# Editing a nanobody against a PqqD family peptide chaperone

The starting design is a 120-residue nanobody (VHH) that sits against the helices and an exposed strand of its target, an HPr-rel-A system PqqD family peptide chaperone from Oceanospirillales. Every complex described here is a model, and every binding outcome is a prediction drawn from those models.

Target sequence: MTQVASCRFDLDPRIQLCALGDQLLAFHQASGDTHLLEGVAAELVNRLAEAPLTREALEQLDSTDLQISLSRLMMELDHLGIVRARECE

Starting nanobody: QVQLQESGGGSVQAGGSLRLSCVASGSGIDVRIMDWYRQAPGKQRELVAGISLDGSTAYGDFVKGRFTISRDNAKNTVYLQMDSLKPEDTAVYYCAAFAITRSGTASWYWGHGTQVTVSS

Residues are numbered sequentially along each chain, without an antibody numbering scheme.

In the binder's CDR1, Arg32 forms a salt bridge with target Glu76, Asp35 forms one with target Arg72, and Ile33 rests against both target residues. In CDR3, Phe98 lies against target Ala41, Leu73 and Glu76, while Ile100 meets target His35 and Leu80. The binder's Gly104 to Ser107 stretch runs beside target Leu36 and Glu38, pairing backbone to backbone. Binder Tyr37, Trp108 and Trp110 gather around target Ile68.

Each design is made from the current lead, the best so far, and compared with it.

## 1. I29V

I29V leaves predicted binding about where it was. Neither isoleucine nor the smaller valine keeps a steady hold on the target from this CDR1 position, so there is probably little to gain or lose. The starting design remains the current lead.

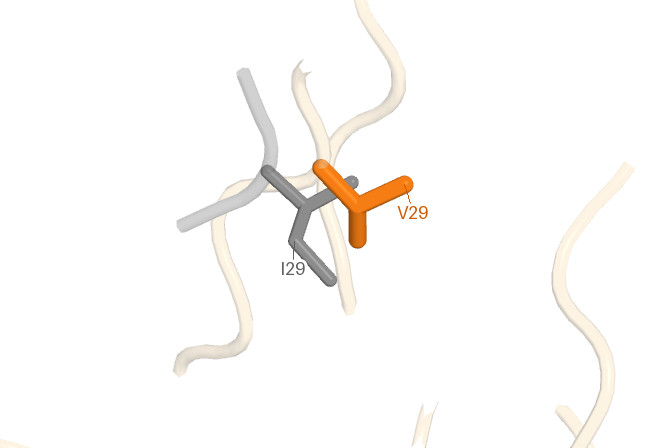
I29V has no target residue near enough to draw; close-ups show the old side chain in gray, the new one in orange and target residues in blue. The close-ups each come from a single predicted structure, whose polar contacts are dashed; some don't hold up in repeat predictions, and the text doesn't count them.

## 2. R32D + M34Q + A106Y

As a result of R32D + M34Q + A106Y, predicted affinity falls sharply, and the binder can no longer be placed reliably. Binder Asp32 would put a negative charge beside target Glu76, and binder Tyr106 adds bulk where the backbones paired. Binder Met34 only grazed target Arg72. Repulsion and crowding are both plausible, but the edits cannot be judged separately, and none is kept.

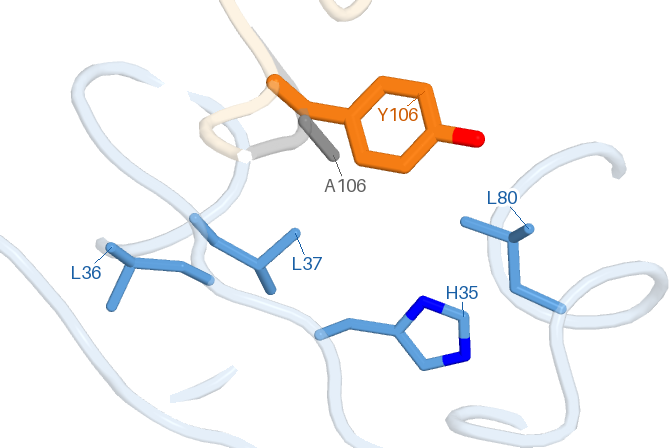
A106Y with target His35, Leu36, Leu37 and Leu80.

## 3. S52Y

Once S52Y is in the sequence, affinity is expected to be far lower. In CDR2, the small Ser52 just brushes target Arg72 and Glu76; with tyrosine, no dependable binding arrangement emerges. The ring may not fit so near the helix, since light contact need not mean spare room. Serine stays.

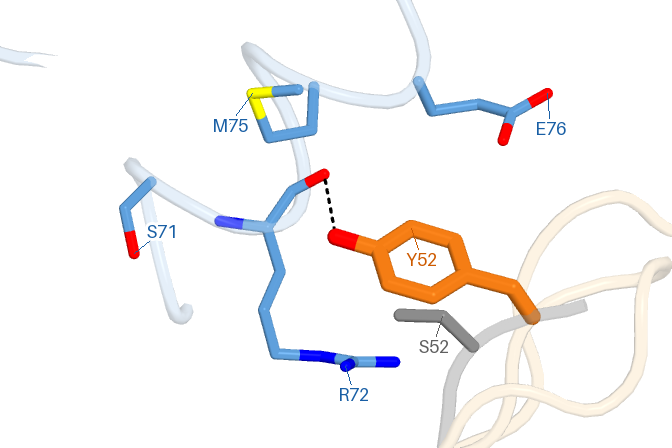
S52Y with target Ser71, Arg72, Met75 and Glu76.

## 4. R32Y

The prediction for R32Y is a large setback. Binder Arg32 lay against target Glu76 and paired with its charge, whereas the variant's placement is uncertain. A broad, rigid ring may suit this spot poorly, though this design cannot separate the change in shape from the loss of charge. The edit is dropped.

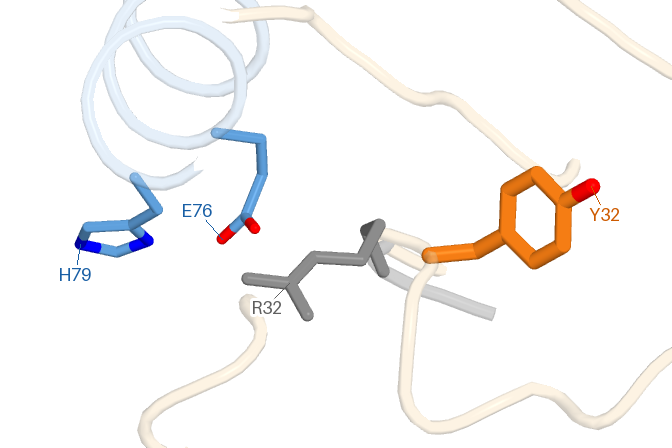
R32Y, with the variant laid onto the earlier design's pose, beside target Glu76 and His79.

## 5. L53S

The L53S variant is predicted to bind the target better. Leu53 in CDR2 hardly reached target Glu76, but serine hydrogen-bonds to it through both backbone and side chain. A small hydroxyl-bearing residue is probably a better neighbor for a carboxylate than a greasy branch is. This design becomes the current lead.

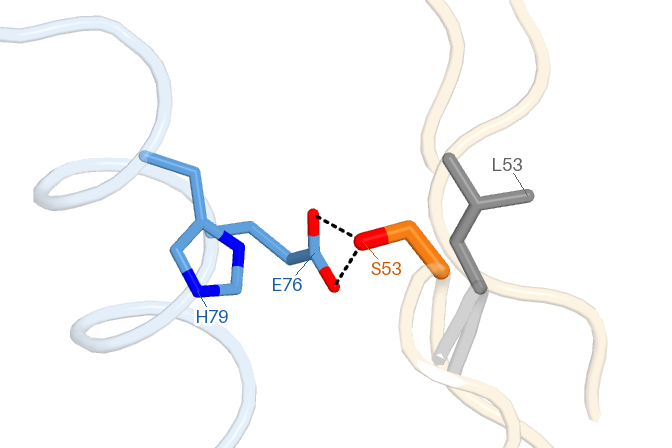
L53S with target Glu76 and His79.

## 6. I33L + S103G + G104Y

With I33L + S103G + G104Y, predicted binding moves upward. Binder Leu33 rests on target Arg72 and Glu76, as isoleucine did. In CDR3, position 103 goes from no steady contact to skimming target Thr34, and Tyr104 keeps the backbone hydrogen bond to target Leu36 while adding packing against it. Elsewhere, binder Phe98 gains target Leu77, and binder Ile100 loses target His35.

Covering a nonpolar side chain with the new ring may help, but no single edit can claim the gain. All three enter the current lead.

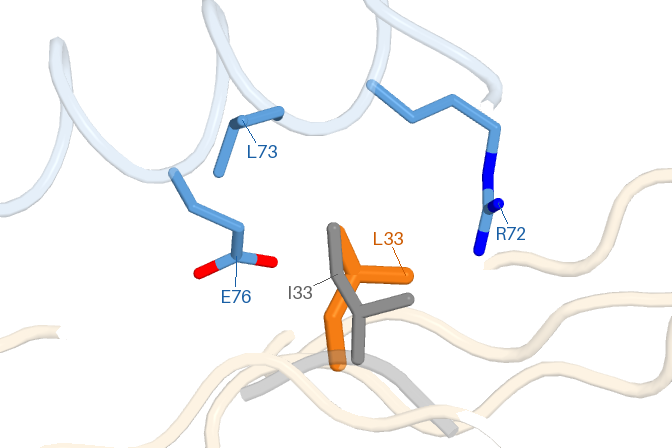
I33L with target Arg72, Leu73 and Glu76.

## 7. F98L + T105S + W108F

F98L + T105S + W108F brings a large decrease in computed affinity. Binder Leu98 still meets target Leu73 and Glu76 but misses Ala41 and Leu77, which the ring reached. Binder Ser105 trades packing for a hydrogen bond with target Glu38, and binder Phe108 retains target Val40 and Ile68. Thinner packing across CDR3 is a likely cause, and the edits are discarded.

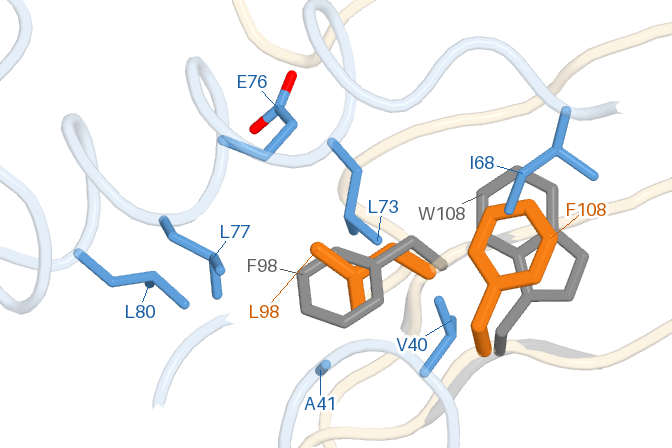
F98L and W108F with target Val40, Ala41, Ile68, Leu73, Glu76, Leu77 and Leu80.

## 8. Y59I

With Y59I in place, affinity is expected to be essentially unchanged. This CDR2 position makes no lasting target contact with either side chain, which may be why removing a ring matters so little. The current lead keeps tyrosine.

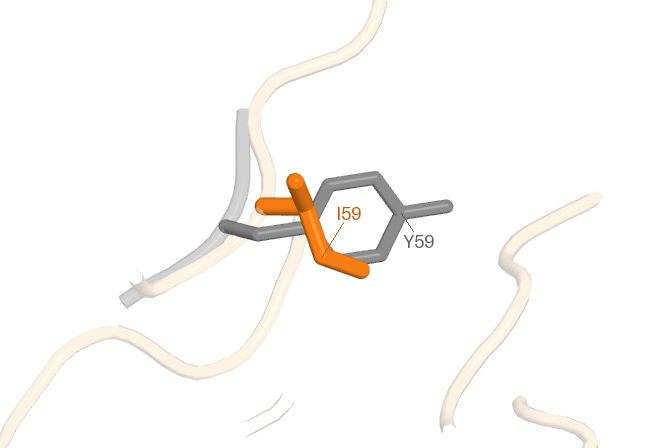
Y59I, with no target residue close enough to draw.

## 9. R32H + F98I + Y104L

R32H + F98I + Y104L is a major predicted setback, leaving no trustworthy pose. The edits replace the binder's charged partner for target Glu76, its ring against target Ala41, Leu73 and Leu77, and its ring against target Leu36. Each replacement has a shorter reach, so several parts of the interface may loosen together. None is carried forward.

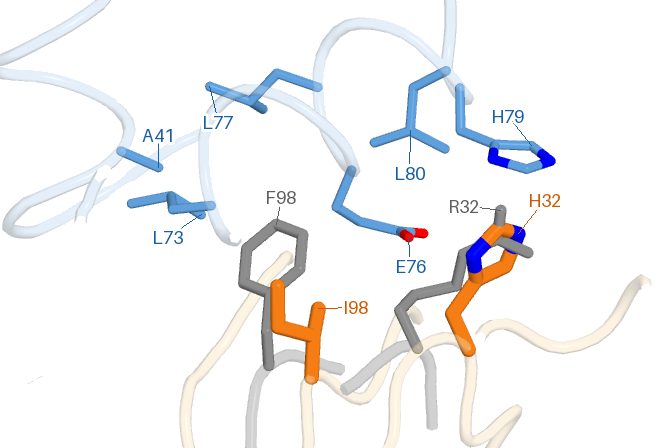
F98I and R32H with target Ala41, Leu73, Glu76, Leu77, His79 and Leu80.

## 10. R32E + S52R + D54N

The R32E + S52R + D54N variant is predicted to bind far worse, and its position on the target is unresolved. Binder Glu32 could repel target Glu76, while binder Arg52 brings bulk and a like charge near target Arg72. Binder Asp54 had only glancing contact with target His79. Mismatched charge is a reasonable but untested explanation, and the current lead stands.

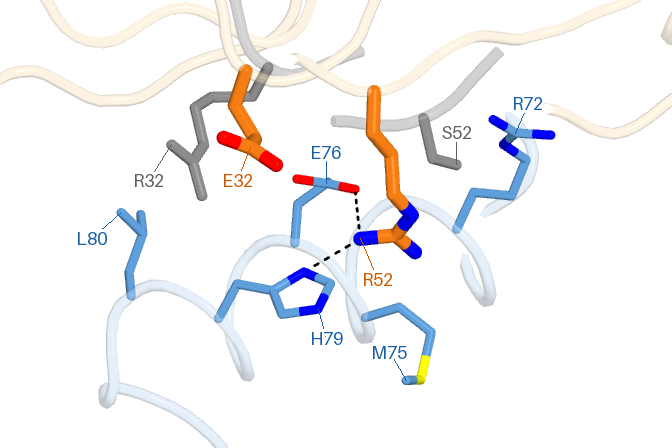
R32E and S52R with target Arg72, Met75, Glu76, His79 and Leu80.

## 11. D35W

D35W sends predicted binding steeply downward. The salt bridge from binder Asp35 to target Arg72 disappears, and the nanobody adopts a different pose, with its Trp35 against target Thr34. A large neutral ring cannot replace that charge pairing and probably does not fit the original arrangement. Aspartate stays.

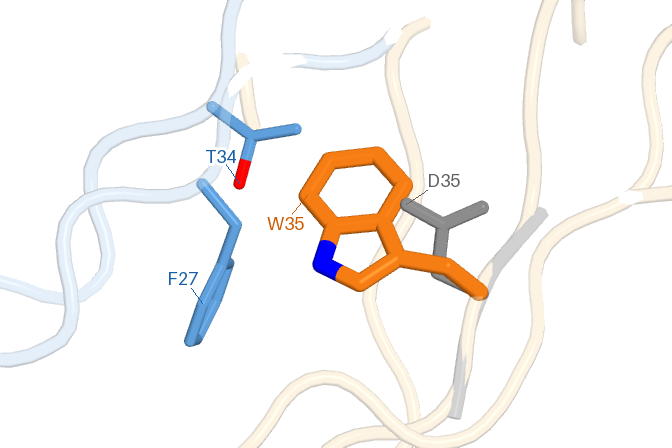
D35W, with the old binder laid onto the new pose, beside target Phe27 and Thr34.

## 12. W108D

As a result of W108D, predicted affinity increases. In CDR3, Trp108 lay against target Val40 and Ile68. Aspartate gives up target Ile68 but stays against Val40 and hydrogen-bonds to its backbone. Binder Trp110 also picks up target Gln67, while binder Arg32 loses its packing with target Glu76 but keeps the salt bridge.

Target Val40 lies at the start of a helix, where exposed backbone NH groups often welcome a carboxylate, and this may explain the gain. The design becomes the current lead.

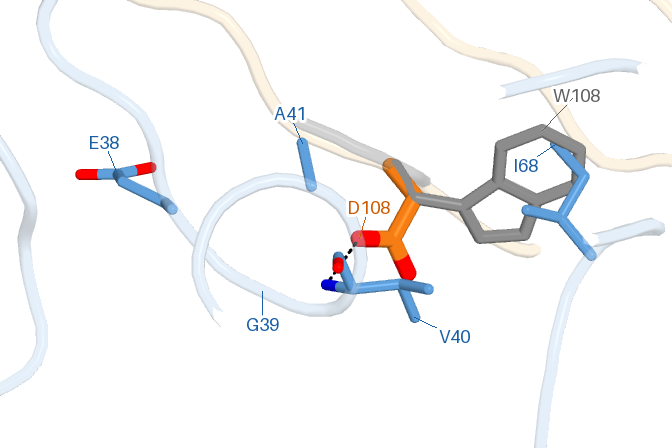
W108D with target Glu38, Gly39, Val40, Ala41 and Ile68.

## 13. L33I + T57I + D108Q

Once L33I + T57I + D108Q is introduced, expected affinity is lower. Binder Gln108 touches target Val40 and Ile68 but lacks aspartate's hydrogen bond to the backbone. Binder Ile33 keeps leucine's partners, position 57 stays out of contact, and binder Phe98 loses target Leu80. The missing hydrogen bond is a plausible cause, though not an isolated one. The edits are set aside.

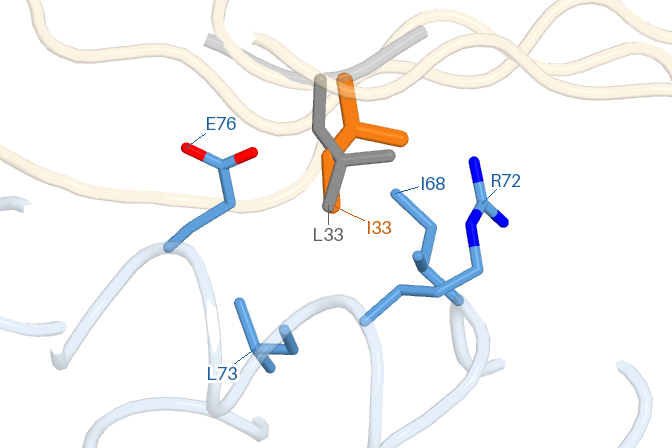
L33I with target Ile68, Arg72, Leu73 and Glu76.

## 14. S107Y

For S107Y, the computed result is a setback. Ser107 in CDR3 both touches and hydrogen-bonds to target Glu38. Tyrosine spreads over target Glu38 and Gly39 but loses the bond, presumably because its hydroxyl sits too far out. The added surface apparently does not compensate, and serine stays.

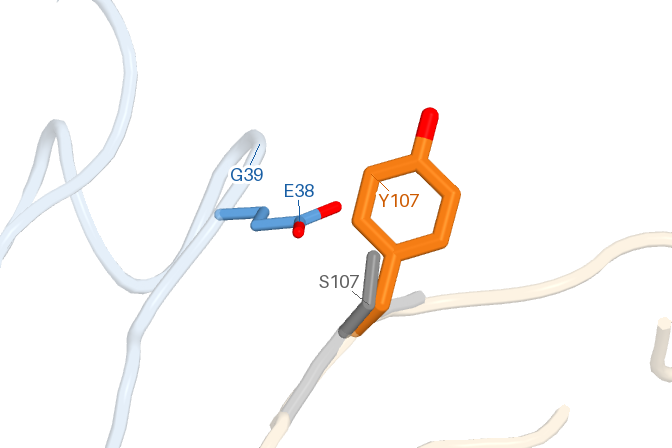
S107Y with target Glu38 and Gly39.

## 15. T57I

The T57I variant is predicted to bind about equally well. Neither residue engages the target steadily from this CDR2 position, and the edit is not kept. Its neutrality here suggests that the loss in design 13 came from L33I, D108Q or both.

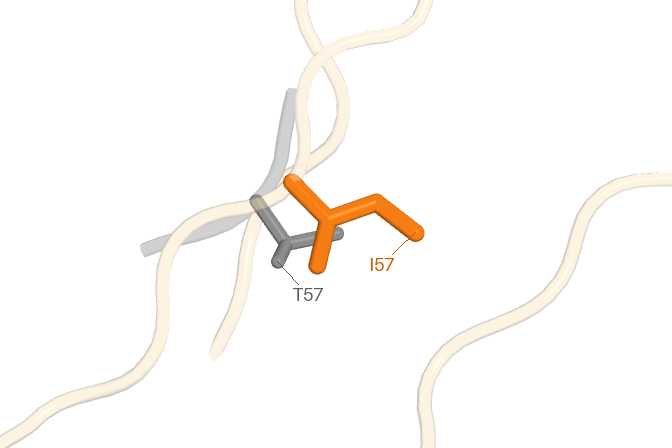
T57I, with no target residue within drawing distance.

## 16. M34Y + A97F + F98I

With M34Y + A97F + F98I, modelled binding drops a long way. Binder Ile98 holds only target Leu73, where phenylalanine also covered Ala41, Glu76 and Leu80. The new rings add little: binder Tyr34 merely grazes target Arg72, as methionine did, and binder Phe97 loses alanine's faint contact with target Ile68. Binder Ser53 also loses a hydrogen bond that it makes to target His79 in the current lead. Lost packing and crowding within the binder may both contribute, and no edit is retained.

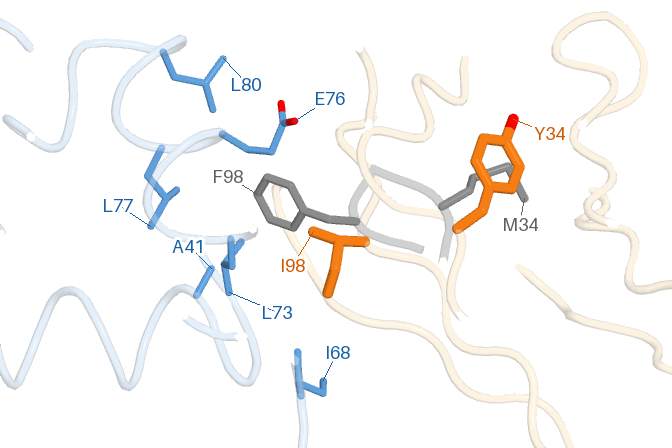
F98I and M34Y with target Ala41, Ile68, Leu73, Glu76, Leu77 and Leu80.

## 17. R32N

After R32N, predicted affinity holds. Binder Asn32 only skims target Glu76 and Leu80, so the salt bridge appears dispensable in the current lead. The earlier loss with tyrosine may therefore reflect its bulk, or a starting design that depended more on that bridge. Arginine is retained.

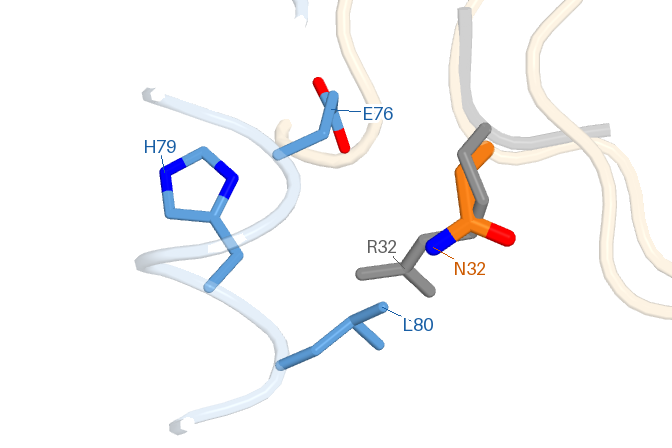
R32N with target Glu76, His79 and Leu80.

## 18. F98M

Once F98M is in the sequence, affinity is expected to be lower. Binder Met98 keeps target Leu73 but loses Ala41, Glu76 and Leu80, and the bond from binder Ser53 to target His79 goes too. New contacts, including a hydrogen bond from binder Ser52 to target Arg72, do not make up the difference. A flexible nonpolar chain seems unable to span this patch as a flat ring does. Phenylalanine stays.

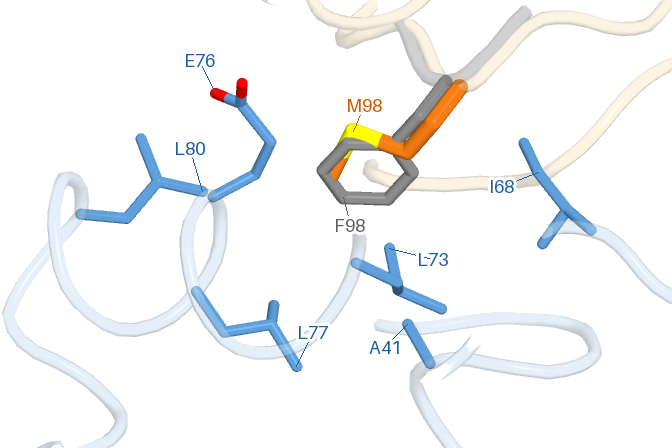
F98M with target Ala41, Ile68, Leu73, Glu76, Leu77 and Leu80.

## 19. G50E + T105I + S107K

G50E + T105I + S107K amounts to a severe predicted setback. Binder Glu50 forms a salt bridge with target Arg72, which glycine scarcely reached, but binder Asp35 loses its own bridge to that residue. Binder Lys107 replaces serine's hydrogen bond to target Glu38 with a salt bridge, while binder Ile105 loses threonine's close packing there. Binder Ser53 also lets go of target His79. The new charge pairs may cost more than they return by disturbing existing contacts, and the edits are dropped.

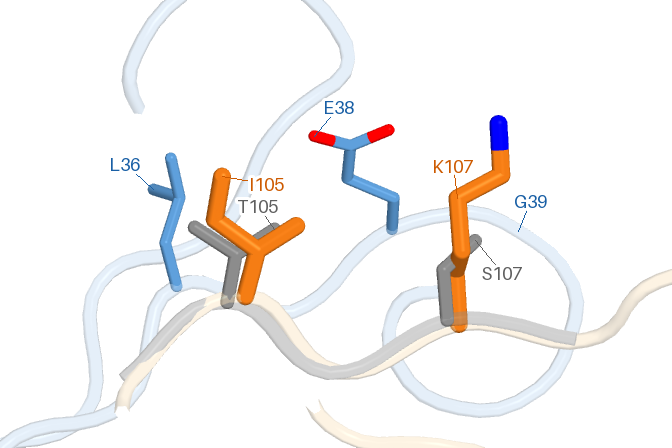
S107K and T105I with target Leu36, Glu38 and Gly39.

## The final design

The best overall is design 12, which carries I33L + L53S + S103G + G104Y + W108D. It is predicted to bind far better than the starting nanobody, and its interface is modelled with confidence.

Final nanobody: QVQLQESGGGSVQAGGSLRLSCVASGSGIDVRLMDWYRQAPGKQRELVAGISSDGSTAYGDFVKGRFTISRDNAKNTVYLQMDSLKPEDTAVYYCAAFAITRGYTASDYWGHGTQVTVSS

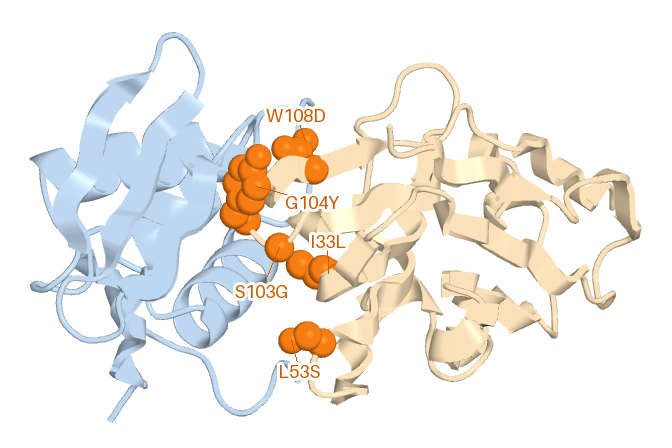
The whole final complex, with the target in pale blue, the binder in pale orange and side chains that differ from the start as orange spheres.

## What this target wants from a binder

Along the target's helical face, the predictions favor phenylalanine at binder position 98, spanning target Ala41, Leu73, Glu76 and Leu80. Around it they favor binder Asp35 paired with target Arg72, and a small hydrogen-bonding residue, binder Ser53, beside target Glu76 and His79.

Along the target's strand and the following loop, they favor backbone pairing through binder positions 104 and 106, serine at 107 for target Glu38, and aspartate at 108 for the backbone of target Val40. Binder Leu33, Gly103 and Tyr104 are supported only as a group. Binder Tyr37 and Trp110 cover target Ile68, though neither was varied.

The predictions argue against aliphatic replacements for binder Phe98 and against bulky rings at binder positions 32, 35, 52 and 107. Less directly, they discourage an acid at binder position 32, where neutral asparagine is tolerated, and a second acid competing for target Arg72. The edits at binder positions 29, 57 and 59, which lack steady target contact, make little predicted difference.